Q: The target is an anti-sigma factor antagonist: MDRGERNAEPGRVVLRPAGEIDMATAGEFEATLTEALHRPGVREVVVDLAAVRFLDSSGVRVLVHGVSVGRERDVTLRVTDPQPGVARVLRITGVNTLLGFADSDSDSDAGRPVARGWRGLD

The starting nanobody, numbered sequentially rather than by an antibody scheme, is: EVQLLESGGGLVQPGGSLRLSCAASGFTNDLALESWVRQAPGKGPEWVSGIGVLLGLKYYADSVKGRFTISRDNSKNTLYLQMNSLRAEDTAVYYCARLTDSSDDGGFDYRGQGTLVTVSS

A: All structures and binding outcomes here are computed predictions, not measurements.

Q: The first round is L57Y + G107P. Binder L57 in CDR2 rests against target G94 and L98, while G107 in CDR3 grazes target G117. Is predicted binding preserved, improved, or reduced?

A: Greatly reduced, so the start remains the parent, the design being built on. No reliable pose emerges, and neither swap can be singled out.

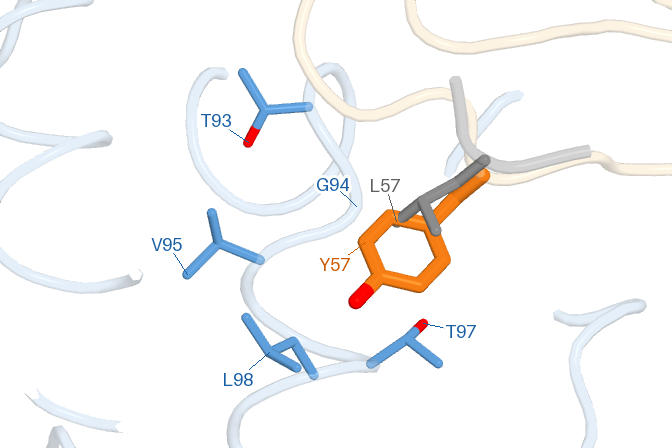
L57Y beside target T93, G94, V95, T97 and L98, with the old side chain gray, the new one orange and target residues blue. Each close-up shows one of several predicted models, with close polar atoms joined by dashes; a bond that most other predictions lack is treated as absent in the text.

Q: Binder L54 in CDR2 lies against S57 and V60 on a target helix. Is the L54I variant's predicted binding stronger or weaker?

A: Far weaker, and the binder cannot be placed with confidence. Isoleucine is as large as leucine but branches nearer the backbone, so shape probably matters here.

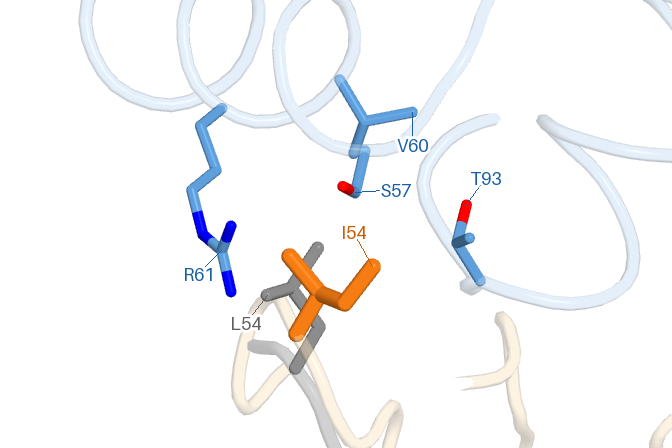
L54I with target S57, V60, R61 and T93.

Q: Binder A32 in CDR1 brushes target I92, and F108 in CDR3 contacts target P113 and W118. How does A32V + F108M alter modelled recognition?

A: Recognition worsens. The pose shifts: V32 meets target S57, V89 and T93, while M108 keeps target P113 but trades W118 for A115. Despite gains elsewhere, binder L31 loses target D56 and S57, and binder L55 loses target T93. The larger valine may displace its neighbour, or the missing aromatic ring may matter.

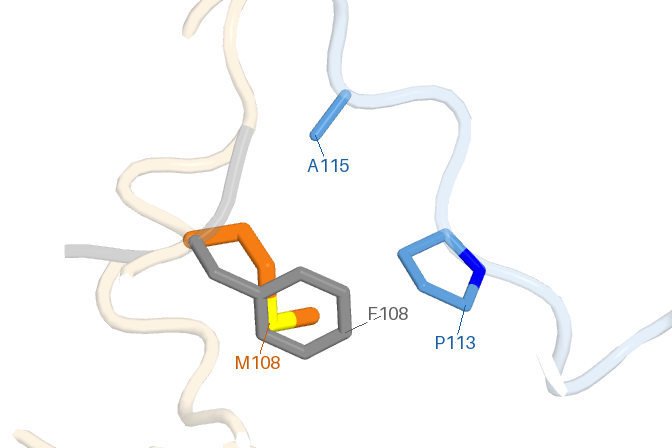
F108M with target P113 and A115, the old binder overlaid on the new pose.

Q: Binder L31 in CDR1 sits against target D56 and S57, and S103 in CDR3 skims target R88. Would L31I + S103M be a step backward?

A: Yes, predicted binding worsens sharply. Without a dependable pose, contacts cannot explain why.

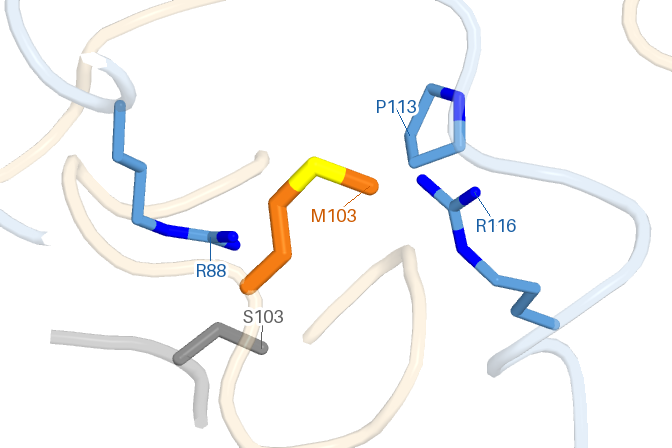
S103M with target R88, P113 and R116, the variant overlaid on the earlier pose.

Q: Binder L54 contacts target S57 and V60, while D101 in CDR3 lightly touches target R88, V89 and I92. Is L54I + D101G expected to make a stronger partner than the parent?

A: No, a much weaker one, with no trustworthy pose. L54I alone is enough for such a loss, so D101G's own effect is unclear.

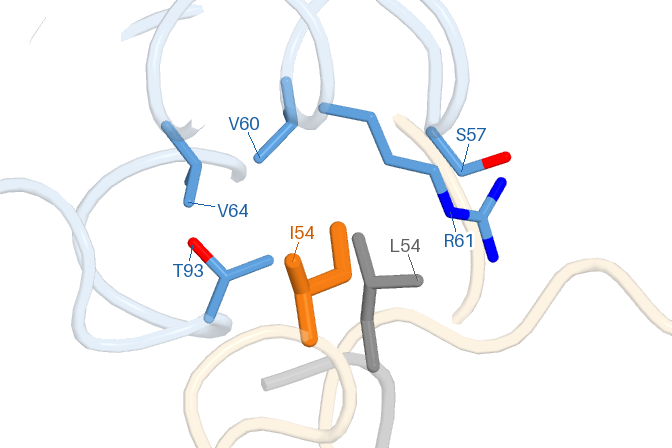
L54I with target S57, V60, R61, V64 and T93.

Q: In the binder's CDR2, V53 has no consistent target contact, and L57 meets target G94 and L98. Is predicted binding better after V53W + L57Y, or not?

A: It's far worse, and the binder's placement is uncertain. Both variants carrying Y57 fare badly, suggesting the ring fits poorly, though that swap never appears alone.

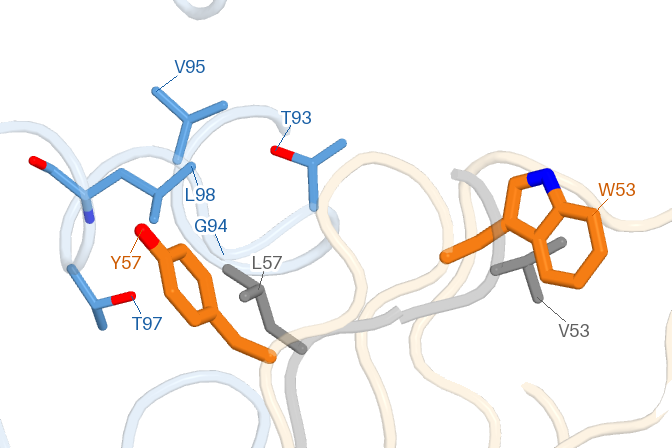
V53W + L57Y with target T93, G94, V95, T97 and L98, the variant overlaid on the earlier pose.

Q: Binder T100 in CDR3 grazes target R88 and I92. Does T100D preserve, improve, or reduce predicted binding?

A: It improves it, and this variant becomes the parent. D100 only brushes target I92, but binder D105 gains salt bridges to target R88 and R91. Binder D30 loses its bridge to target R61, and binder L55 loses target V95. The benefit seems indirect, perhaps from CDR3 settling differently beside the arginines.

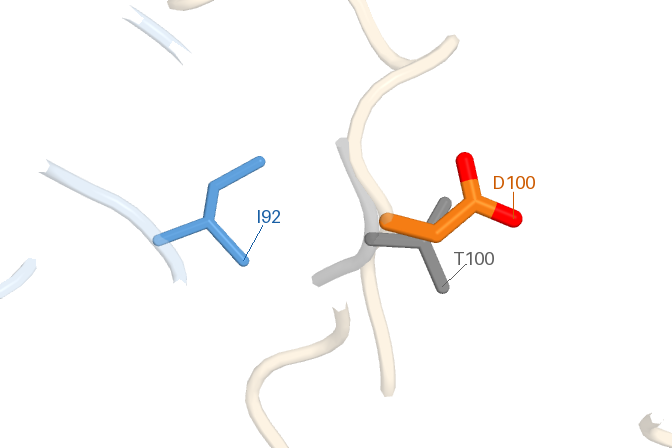
T100D with target I92.

Q: Binder L31 now rests on target S57 and V89, and G106 in CDR3 skims target R116 through R119. Is L31M + G106L predicted to bind more strongly or more weakly?

A: Much more weakly, with no reliable pose. Methionine may fit poorly, or CDR3 may need glycine's flexibility.

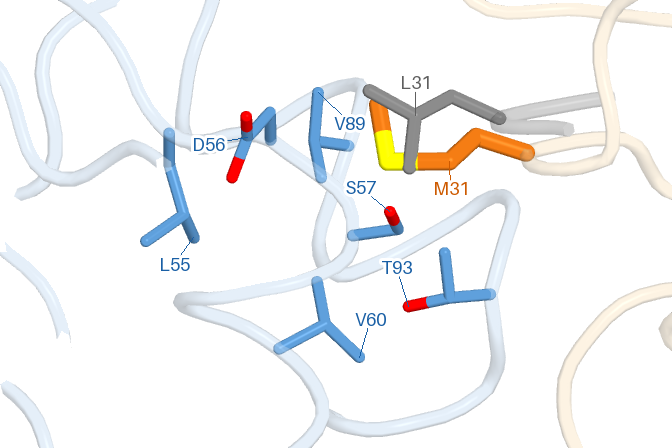
L31M with target L55, D56, S57, V60, V89 and T93.

Q: In the binder's CDR2, L55 nestles against target V60, V64 and T93, and Y59 contacts target G111. What does L55N + Y59H do to modelled recognition?

A: Recognition worsens greatly, and no convincing pose emerges. Polar asparagine plausibly suits the two valines poorly, although histidine may contribute.

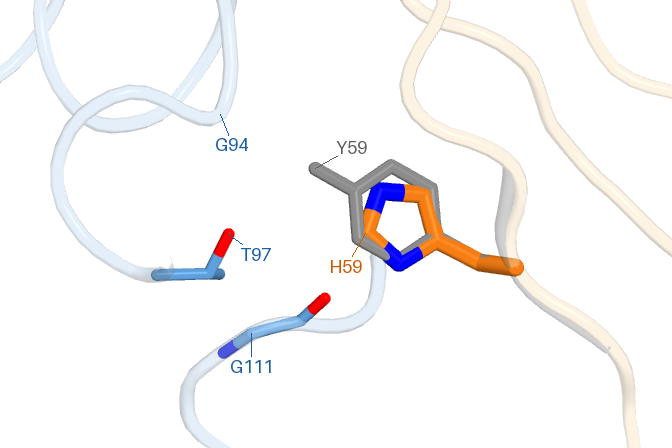
Y59H with target G94, T97 and G111, the variant overlaid on the earlier pose.

Q: Binder L31 touches target S57 and V89, and binder L55 touches target V60, V64 and T93. Would L31I + L55F set the binder back?

A: Yes, predicted binding falls steeply. I31 adds target D56, I92 and T93, while F55 gains target R61 and V95 but loses T93. Binder D105 loses its bridges to target R88 and R91. The reshaped side chains may seat the binder less favorably despite touching more.

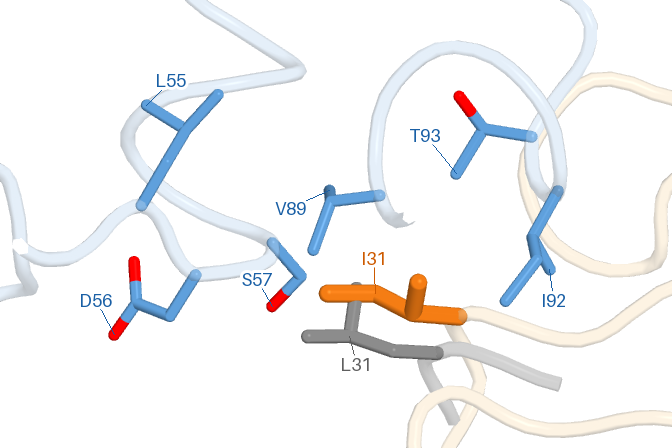
L31I with target L55, D56, S57, V89, I92 and T93.

Q: In the binder's CDR3, L99 leans on target I92, and D101 has a backbone hydrogen bond with target R88. Is predicted binding better after L99E + D101N?

A: Better, yes, and both swaps join the parent. E99 keeps target I92 and forms salt bridges with R88 and R91, while N101 grazes target R88, V89 and I92. Binder D105 loses its bridges to those arginines, but binder D109 gains one to R88, and binder L33 reaches I92. Glutamate probably suits this helix by offering both packing and negative charge, though its effect isn't isolated.

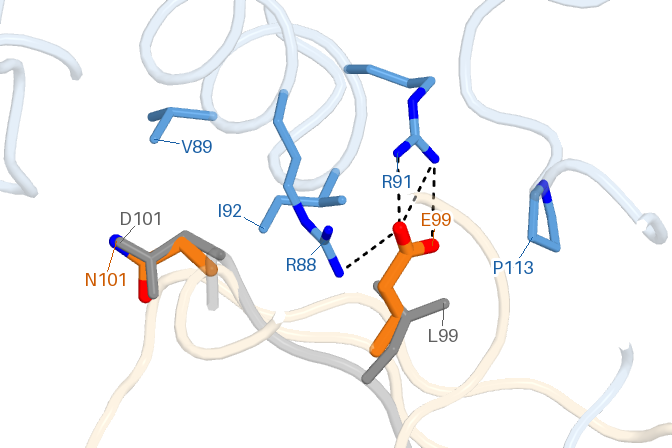
L99E + D101N with target R88, V89, R91, I92 and P113.

Q: Binder L33 in CDR1 contacts target I92 and P113, and binder N101 brushes target R88, V89 and I92. Following L33T + N101Y, is predicted binding preserved, improved, or reduced?

A: Reduced. T33 trades its packing for a hydrogen bond to the target's I92 backbone. Y101 contacts target V89 and has a backbone hydrogen bond with R88, which loses its bridge to binder D109. Lost packing or tyrosine's bulk could be responsible.

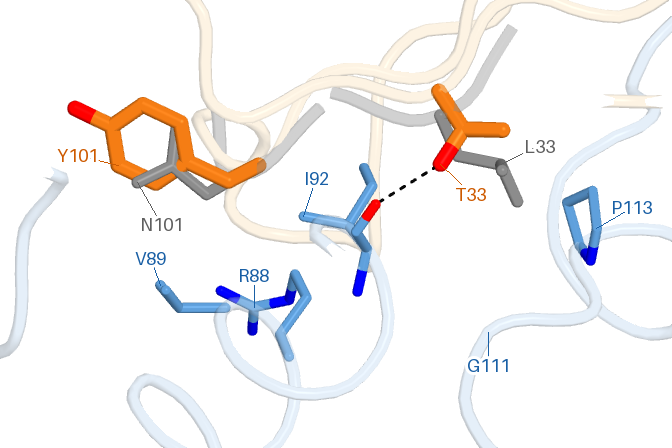
L33T + N101Y with target R88, V89, I92, G111 and P113.

Q: Binder E34 in CDR1 has no lasting target contact, and binder S103 has a backbone hydrogen bond with target R88. Which word fits predicted binding for E34I + S103Y, stronger or weaker?

A: Weaker, by a lot. Neither new residue holds a target contact. The lost hydrogen bond may matter, or E34 may support the binder's loops, but the contacts don't settle it.

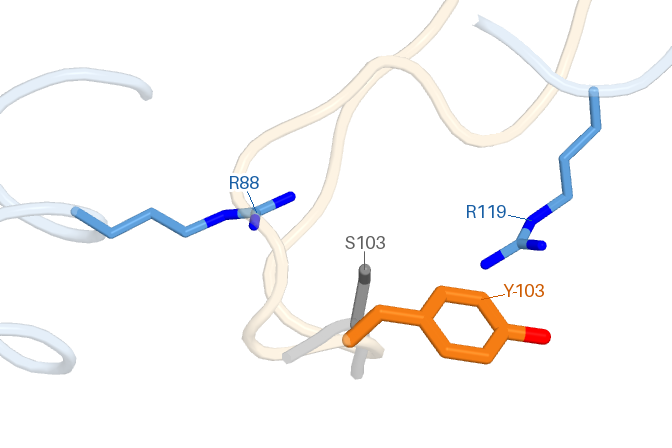
S103Y with target R88 and R119.

Q: Binder L33 lies against target I92 and P113. D105 in CDR3 has a backbone hydrogen bond with target R88 and a salt bridge to target R119. How does L33T + D105E alter modelled recognition?

A: It is about unchanged, and the parent stays. T33 again bonds to the target's I92 backbone. E105 keeps the R88 bond without the R119 bridge, and binder D109 loses its R88 bridge. This hints that N101Y causes the loss in L33T + N101Y, unless E105 compensates here.

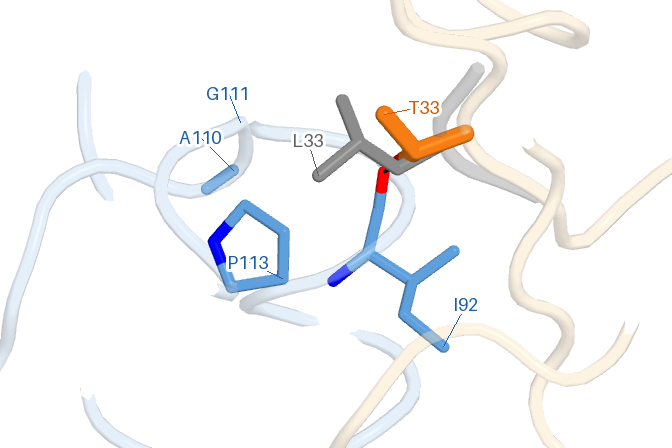
L33T with target I92, A110, G111 and P113.

Q: In the binder's CDR2, G52 just reaches target I92, and L57 rests on target G94 and L98. Does G52S + L57I give the target a stronger predicted partner than the parent?

A: Yes, a stronger partner, and both swaps are kept. S52 sits against target T93 and hydrogen-bonds to its backbone, while I57 retains leucine's contacts and adds target T97. Binder Y59 gains a hydrogen bond to T97, as binder D30 loses one to target S57. Together the swaps probably fit CDR2 more closely to this stretch.

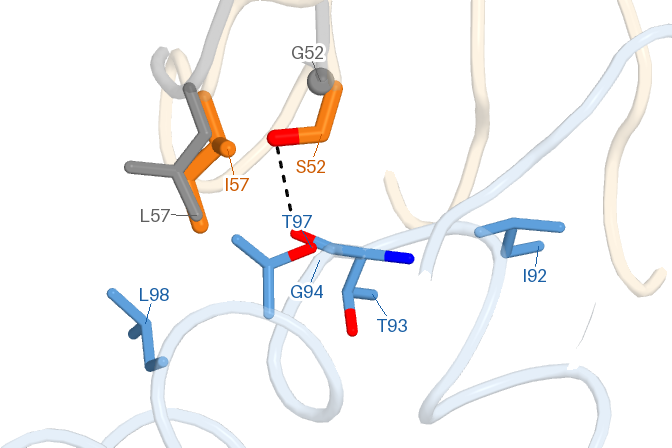
G52S + L57I with target I92, T93, G94, T97 and L98.

Q: Which design ranks best overall?

A: The one carrying G52S + L57I + L99E + T100D + D101N, which has a confidently modelled interface and is predicted to bind far better than the start: EVQLLESGGGLVQPGGSLRLSCAASGFTNDLALESWVRQAPGKGPEWVSGISVLLGIKYYADSVKGRFTISRDNSKNTLYLQMNSLRAEDTAVYYCAREDNSSDDGGFDYRGQGTLVTVSS

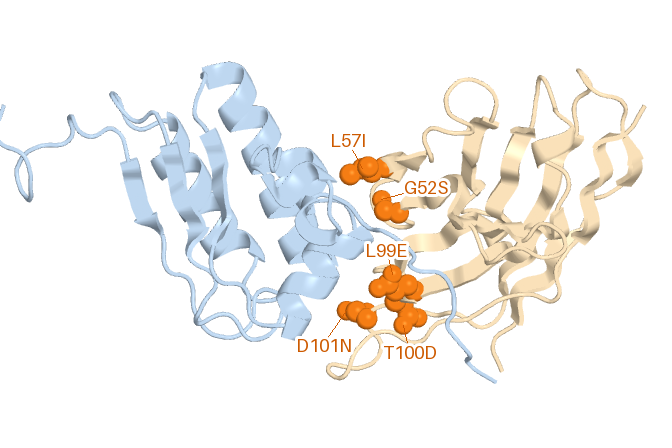
The whole final complex, with the target pale blue, the binder pale orange and side chains that differ from the start as orange spheres.

Q: What does this target want from a binder?

A: The predictions favor leucines at binder positions 31, 54 and 55, covering target S57, V60, V64, V89 and T93. The evidence is clearest at 54. Nearby, they favor a small hydrogen-bonding side chain at binder 52 paired with isoleucine at 57, while binder Y59 bonds to target T97.

In CDR3, they favor acidic residues near the target's arginine-bearing helix. Binder E99, accompanied by neutral N101, bridges to target R91, D100 seems to help indirectly, and S103 keeps a backbone hydrogen bond with target R88. The binder's framework also takes part, with V37 and R111 on target W118 and W47 on target R112, though no round tests these.

The predictions disfavor isoleucine at binder 54. Less certainly, because these swaps come in pairs, they also disfavor isoleucine or methionine at 31, asparagine or phenylalanine at 55, tyrosine at 57 or 101, and bulky side chains at 103.